The target was a carrier domain-containing protein from Actinomycetes.

Target sequence: MWDESFGELLRKHLPLLESGDELTPDLSLRDFGLDSMGMVSLLSSLEDMYGVRFVDDALNDDNFATPETLWNALAAMR

Starting nanobody binder (both chains numbered sequentially): DVQLVESGGGLVQAGGSLRVSCAASGRTSSVVLYGWFRQAPGKEREFVAAIFNFFSDTYYADSVKGRFTISRDSAKNTVYLQMNSLKPEDTAVYYCAAQDLRGDISPDLVSGYDYWGQGTQVTVSS

Structure prediction before any mutation:
């Protein structure tokens, strides 16, 4: 599963996820307020935090669907 | 780095339609946003429309909403601007621009774009 820093960062970019709600692996990021501007900000922060670069195949809607898919995409680049 | 080549400009009657294209090539792997800007004689370059590479979110200047549509063909690495109901005040050089991934993305600001095309002239006669 993802580490604490990933979860904390992701919550900051989900304005519709209330404090105390569970960040589940299959939660729809888009439904909880992640738009294209928020995604760019999130990806830039993840690049800095984990020392990775999001390019080509990593920049797709399927990777950005849920916390689990985003974490798996990130982990595959580490 | 990234090369952007616009095409499809020309002369068109008021009320008519025109589609301009922007072919992107080179190191486009980290580009997250494409934009169209325009510049009329004696005016500053102004924002027209932008499209993100994911979620297909689009942004438009108020002056073109409902008349212009930005779209993208990822297979051809090409961005389009469909311009309908054209007016003489739409006459300008239309520029394609692109932004790489970074934390301070600005879809409607000239200063936010890293790469620019040479422009294509659109002239709308009354």
């Amino acid at each position: 599963m993802w580490d604490e820093s990933f979860g904390e960062l992701l919550r900051k970019h989900l304005p519709l996820l209330e404090s105390g709600d569970e960040l589940t692996p299959d939660l729809s990021l888009r439904d909880f307020g992640l738009d294209s501007m928020g995604m760019v900000s999130l990806l830039s922060s993840l690049e800095d935090m984990y020392g990775v670069r999001f390019v080509d195949d990593a920049l797709n809607d399927d990777n950005f669907a849920t916390p689990e898919t985003l974490w798996n995409a990130l982990a595959a680049m580490r | 780095d990234v090369q952007l080549v616009e095409s499809g400009g020309g002369l068109v009657q008021a009320g008519g339609s025109l589609r301009v294209s922007c072919a992107a090539s080179g190191r486009t792997s980290s580009v997250v946003l494409y934009g169209w800007f325009r510049q009329a004689p004696g005016k500053e370059r102004e924002f027209v429309a932008a499209i993100f590479n994911f979620f297909s979110d689009t942004y438009y200047a108020d002056s073109v909403k409902g008349r212009f549509t930005i779209s993208r063909d990822s297979a051809k690495n090409t961005v389009y601007l469909q311009m309908n109901s054209l007016k003489p005040e739409d006459t300008a050089v239309y520029y394609c621009a692109a932004q790489d991934l970074r934390g301070d993305i600005s879809p409607d600001l000239v200063s936010g774009y890293d790469y620019w095309g040479q422009g294509t002239q659109v002239t709308v006669s009354s």

All structures and binding effects described here were predicted by computation, and none was measured.

## Mutant 1

Ser29Phe changed a binder CDR1 residue that lay against target Val55 and Asp56 and formed a backbone-to-backbone hydrogen bond with Asp56. The mutant was predicted to bind about as well as the starting design, which was retained. Phe29 made the same contacts, suggesting that the ring added little.

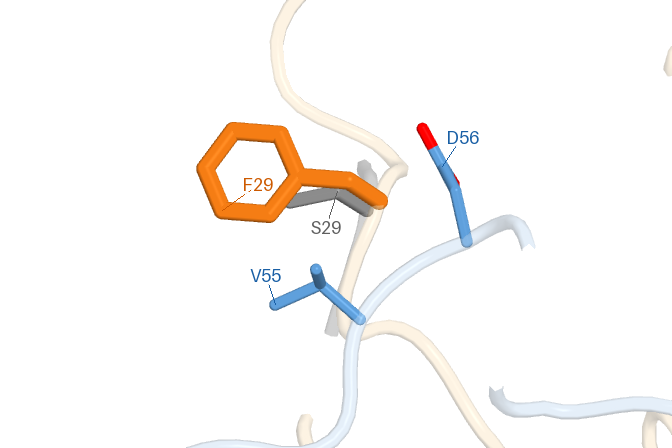
Ser29Phe beside target Val55 and Asp56, with the old side chain gray, the new one orange and target residues blue. Dashes in these pictures mark polar contacts in a single prediction; a bond that most other predictions lack is treated as absent in the text.

## Mutant 2

Ser29Ala+Phe52Ala+Phe55Val+Gly103Phe altered all three binder loops. In CDR2, Phe52 had touched target Ser36, Met37 and Val40, and Phe55 target Arg30, Asp35, Ser36, Met39 and Phe64. The Gly103 backbone in CDR3 had hydrogen-bonded to target Ser44. Predicted binding was far worse, and the complex could not be modelled reliably. Losing two aromatic rings was a plausible cause, although neither loss was isolated.

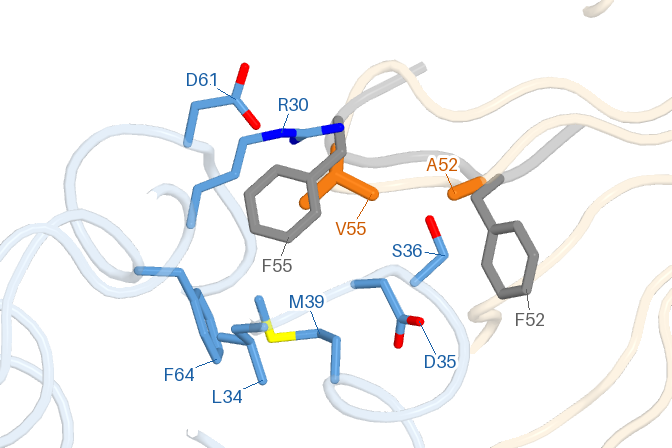
Phe55Val and Phe52Ala, with target residues including Arg30, Met39 and Phe64.

## Mutant 3

In Phe52Met+Phe54Arg+Asp57Gly+Pro107Ile, binder Phe54 had contacted target Ser36, Met39, Val40 and Phe64. Binder Asp57 had formed a salt bridge with target Arg30 and hydrogen bonds with Ser36, while Pro107 had rested on target Met37. This mutant was also predicted to bind far worse, with no dependable placement. Putting a charge among nonpolar residues and deleting the salt bridge could each have contributed.

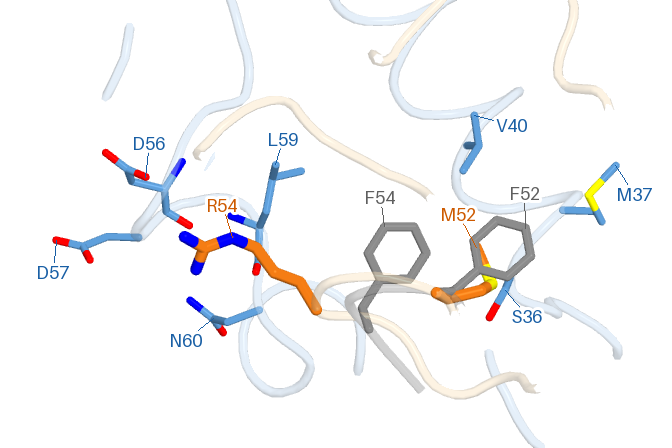
Phe54Arg and Phe52Met overlaid on the earlier design's pose, near target Ser36, Met37 and Val40.

## Mutant 4

Ser29Gly+Phe55Tyr removed the binder side chain beside target Val55 and Asp56 and added a hydroxyl to the ring between target Arg30 and Phe64. The pair was predicted to bind better and became the best design so far. Gly29 kept the backbone bond to Asp56. Tyr55 exchanged nonpolar contact with Phe64 for a hydrogen bond to its backbone, which may have helped, though the glycine's share was unknown.

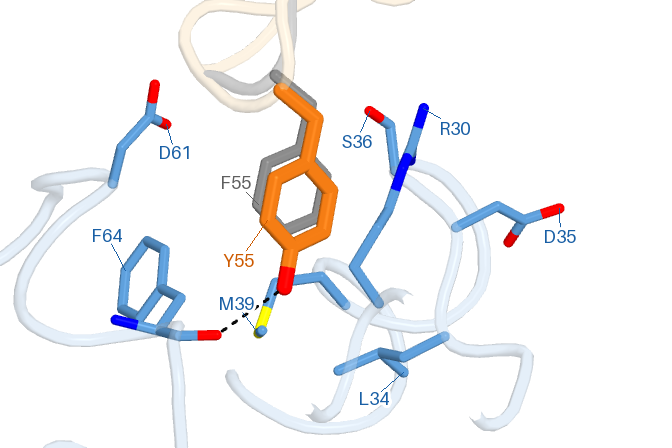
Phe55Tyr, with target residues including Arg30, Asp61 and Phe64.

## Mutant 5

Phe54Tyr+Asp57Ser+Arg102Trp+Ile105Val revisited binder positions 54 and 57 and changed two CDR3 residues. Arg102 had only grazed target Val40 and Ser44, whereas Ile105 had covered target Met37 and Val40. The prediction was for far worse binding, without a trustworthy structure. As in mutant 3, the acidic partner of target Arg30 was gone, but the other substitutions could equally have been responsible.

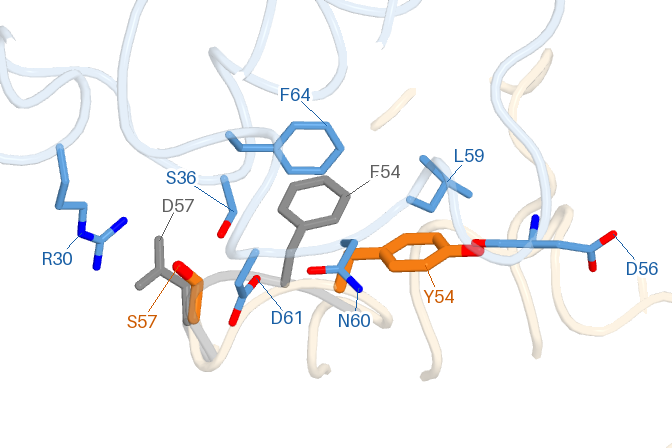
Phe54Tyr and Asp57Ser overlaid on the earlier design's pose, near target Arg30, Ser36 and Phe64.

## Mutant 6

Val32Leu+Tyr55Asp+Leu101Arg+Ile105Met replaced the binder's new tyrosine and three aliphatic residues. Val32 had touched target Val40 and Leu59, and Leu101 target Val40, Leu43 and Glu47. The combination was predicted to bind worse than mutant 4. Leu32 and Met105 preserved their predecessors' contacts, but Arg101 found no stable partner. Asp55 formed a salt bridge with target Arg30, yet left Met39 and sat near the like-charged Asp61. Lost nonpolar burial probably outweighed the new charge pairs, including one between binder Arg102 and target Glu47.

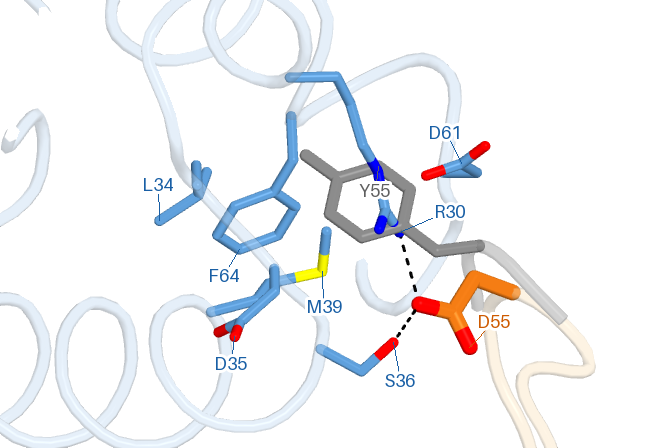
Tyr55Asp, with target residues including Arg30, Met39 and Asp61.

## Mutant 7

Leu101Tyr+Gly103Ser changed the binder leucine beside target Leu43 and the glycine bonded to target Ser44. Modelled binding was worse than for the best design so far. Tyr101 reached target Leu59 and hydrogen-bonded to Glu47 and the Ser44 backbone, but Ser103 merely brushed Ser44. Binder Val32 and Phe52 lost contact with target Val40, and Gly29 lost its bond to target Asp56, so local gains may have cost fit elsewhere.

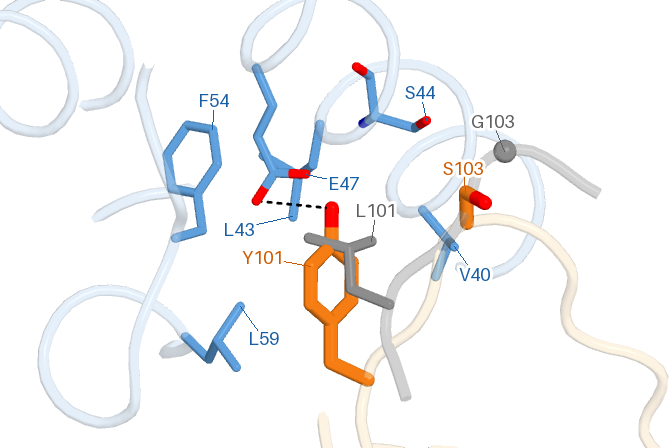
Leu101Tyr and Gly103Ser, with target residues including Leu43, Ser44 and Glu47.

## Mutant 8

Phe54Leu alone replaced the binder ring lying against target Ser36, Met39, Val40 and Phe64. It was predicted to bind better, and this mutant became the best design so far. Leu54 kept the backbone hydrogen bond to Ser36 and now touched target Leu59, Asn60 and Phe64. Binder Tyr55 additionally reached target Leu34, and the binder Asp57 backbone bonded to Ser36. The smaller, branched side chain apparently let CDR2 seat more closely.

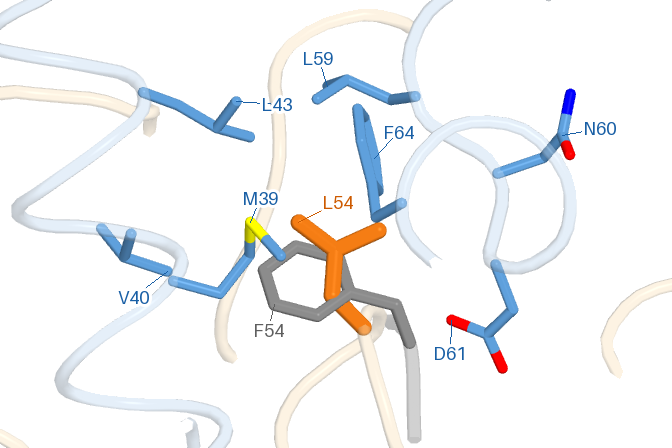
Phe54Leu, with target residues including Leu59, Asn60 and Phe64.

## Mutant 9

Tyr55Trp+Arg102Lys+Gly103Pro+Ile105Lys enlarged the binder ring spanning target Arg30, Leu34 and Met39, and changed three CDR3 residues near target Met37, Val40 and Ser44. Predicted binding was better again, and all four substitutions were carried forward. Trp55 gave up the hydrogen bond to target Phe64 but lay against that residue and Asp61. Pro103 met target Glu47, Asp48 and Arg53, while the backbones of binder Lys102, Asp104 and Lys105 hydrogen-bonded to target Ser44. The broader ring and a proline-stiffened loop may both have helped, but their effects were not separated.

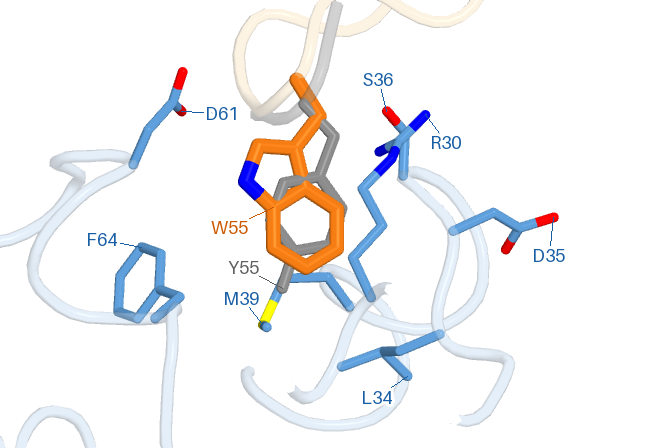
Tyr55Trp, with target residues including Arg30, Leu34, Met39 and Phe64.

## Mutant 10

Leu101Tyr+Lys105Ala replaced binder Leu101, now touching target Leu43, Ser44, Glu47 and Phe54, and Lys105, bonded through its backbone to Ser44. The mutant was predicted to bind far worse than mutant 9. Tyr101 made the hydrogen bonds seen in mutant 7, and binder Gly29 again lost target Asp56. Ala105 had no lasting contact, and binder Lys102 lost its Ser44 bond, although Pro103 gained one. The bulkier ring may have disturbed CDR3, but a role for the alanine could not be excluded.

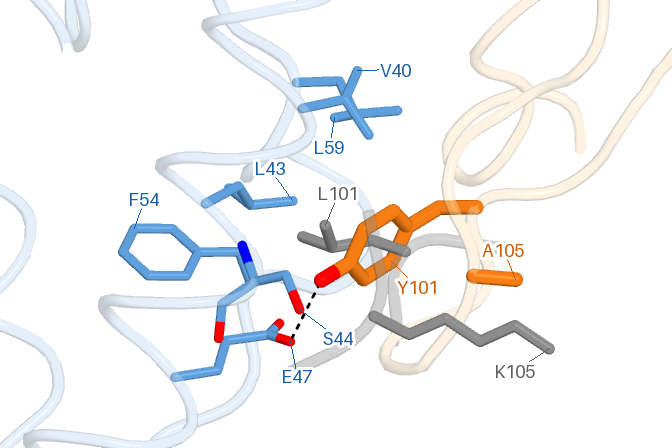
Leu101Tyr and Lys105Ala, with target residues including Leu43, Ser44 and Glu47.

## Mutant 11

Trp55Asn+Leu101Tyr+Ser106Gln+Leu109Ile combined changes at binder positions 55 and 101 with two further along CDR3. Ser106 had hydrogen-bonded to target Ser41, and Leu109 had touched target Met37. Far worse binding was predicted, and the binder's position was uncertain. Asparagine could hardly have covered the surface that tryptophan did, though the tyrosine had also featured in poorer mutants.

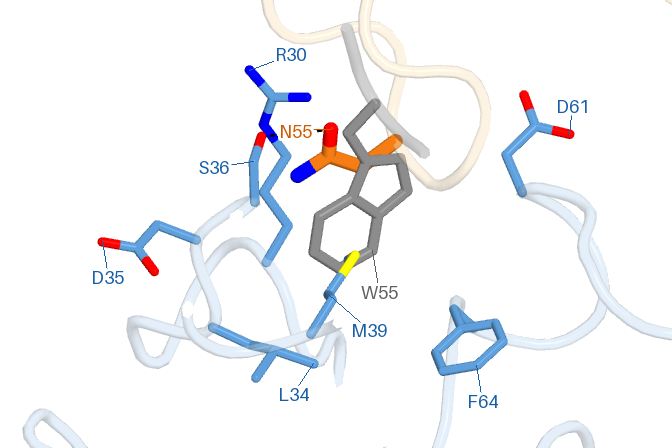
Trp55Asn, with target residues including Arg30, Met39 and Phe64.

## Mutant 12

In Leu54Tyr+Asp104Ser, binder Leu54 had contacted target Leu59 and Phe64, while Asp104 had bonded to target Ser44 and sat near the like-charged Asp48. Relative to the best design so far, the mutant was predicted to bind far worse. Ser104 replaced that repulsion with a hydrogen bond to Asp48. However, Tyr54 retained only Leu59, and binder Trp55 lost its backbone bond to target Asp61. Crowding by the tyrosine seemed the likelier cause.

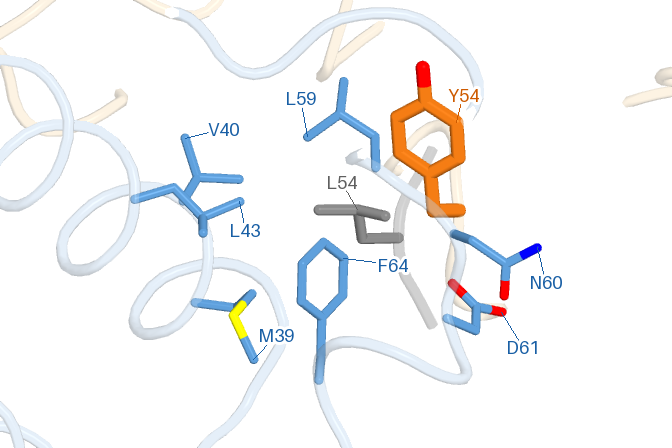
Leu54Tyr, with target residues including Leu59, Asp61 and Phe64.

## Mutant 13

Leu54Phe+Asp104Arg restored the binder's original ring near target Phe64 and reversed the charge facing target Asp48. Binding was predicted to be worse. Arg104 formed a salt bridge with Asp48 and kept its Ser44 bonds. Phe54 returned to target Met39 and Val40, and binder Asp57 lost its backbone bond to target Ser36. This mirrored mutant 8, suggesting that the salt bridge did not compensate for losing leucine.

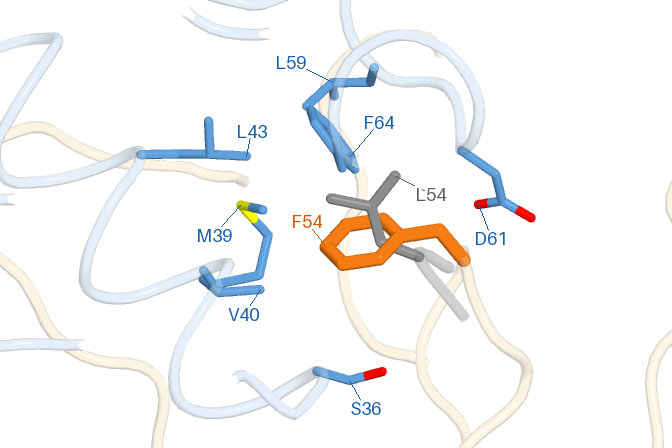
Leu54Phe, with target residues including Met39, Val40 and Phe64.

## Mutant 14

Gly29Ser+Ser30Asp+Pro103Val+Pro107Ala changed binder Gly29, bonded to target Asp56, and Ser30, which only skimmed the target. It also removed the prolines against target Glu47, Asp48 and Arg53 (Pro103) and Met37, Val40 and Ser41 (Pro107). The mutant was predicted to bind far worse, in a shifted orientation. Ser29 and Asp30 made only marginal contact, Val103 made none consistently, and Ala107 kept just Val40. A looser CDR3 or the new acid near target Asp56 might have been responsible.

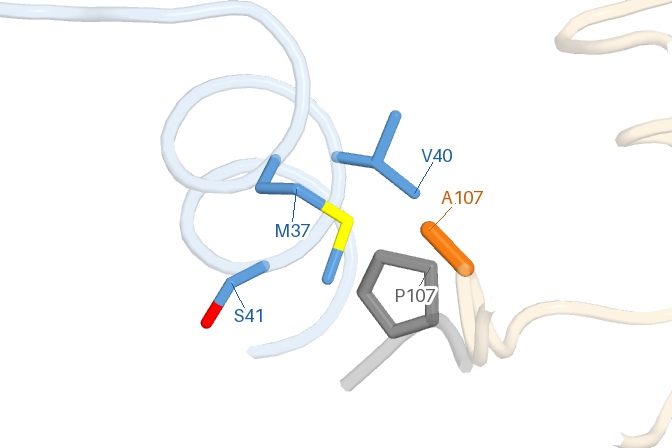
Pro107Ala beside target Met37, Val40 and Ser41.

## Mutant 15

Gly29Ser+Leu54Phe+Trp55Phe+Pro103Gly returned four binder positions to their starting residues, replacing those that faced target Asp56, Leu59, Arg30 and Glu47, respectively. Predicted binding was far worse than for mutant 9. The binder shifted, with Phe55 leaving target Arg30 for Val40 and Asn60, and Phe54 keeping only Leu59. Ser29 and Gly103 largely disengaged. The reversions appeared to undo the fit of several loops together.

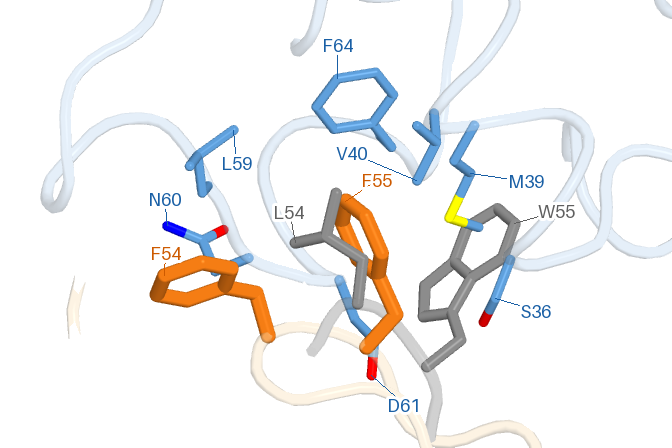
Trp55Phe and Leu54Phe, with target residues including Met39, Leu59 and Phe64.

## Mutant 16

Asn53Thr+Trp55Tyr+Lys102Arg+Pro107Val changed binder Asn53, which lightly touched target Asp61, along with the tryptophan against Phe64, the lysine bonded to Ser44 and the proline beside Ser41. This mutant was predicted to bind worse. Thr53 had no persistent contact, Tyr55 regained its bond to the target Phe64 backbone, and Arg102 behaved like lysine. Val107 lost target Ser41, as did binder Ser106. The smaller ring or a loosened CDR3 could have explained the decline.

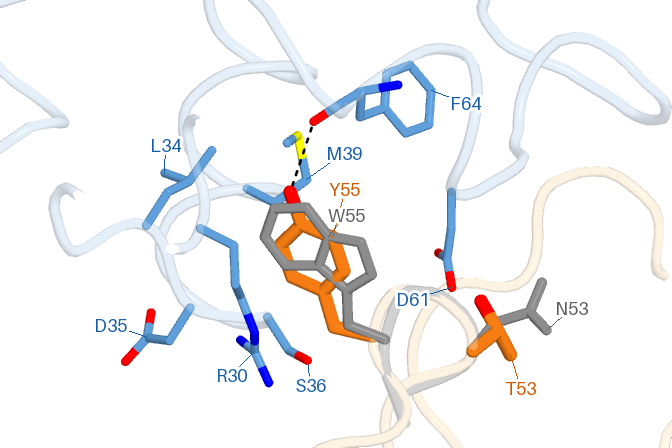
Trp55Tyr and Asn53Thr, with target residues including Arg30, Asp61 and Phe64.

## Final design

Mutant 9 was the best overall and was predicted to bind far better than the starting design, with a confidently modelled interface. It carried Ser29Gly+Phe54Leu+Phe55Trp+Arg102Lys+Gly103Pro+Ile105Lys.

Final sequence: DVQLVESGGGLVQAGGSLRVSCAASGRTGSVVLYGWFRQAPGKEREFVAAIFNLWSDTYYADSVKGRFTISRDSAKNTVYLQMNSLKPEDTAVYYCAAQDLKPDKSPDLVSGYDYWGQGTQVTVSS

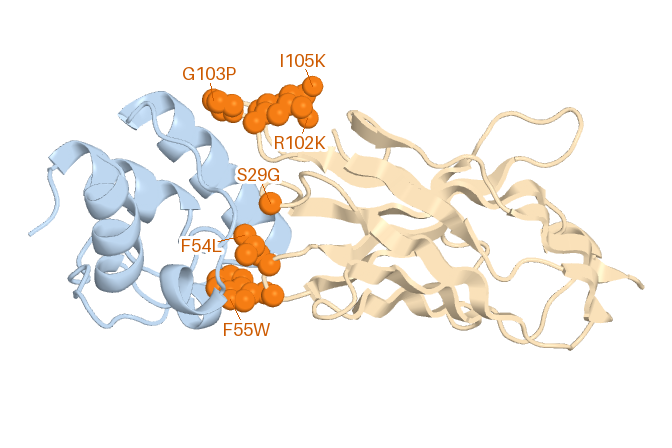
The final complex, with the target pale blue, the binder pale orange and side chains differing from the start as orange spheres.

In CDR2, the predictions favored a large aromatic at binder position 55, with tryptophan spanning target Arg30, Leu34, Met39 and Phe64. They favored leucine over phenylalanine at position 54, against target Leu59 and Phe64, the only improvement traced to a single substitution. Binder Phe52 on target Met37 and Val40, and binder Asp57 paired with target Arg30 and Ser36, were retained throughout the improvements, though never tested alone.

In CDR3, the favored binder placed Leu101 against target Leu43, directed backbone hydrogen bonds at target Ser44, and kept prolines at 103 and 107 and serine at 106. In CDR1, position 29 needed no side chain to bond with target Asp56.

The predictions argued against small or polar residues at binder position 55, aromatic or charged residues at 54, and tyrosine or arginine at 101, although most were tested only in combination. Added salt bridges and side-chain hydrogen bonds did not rescue predicted binding when the fit elsewhere deteriorated.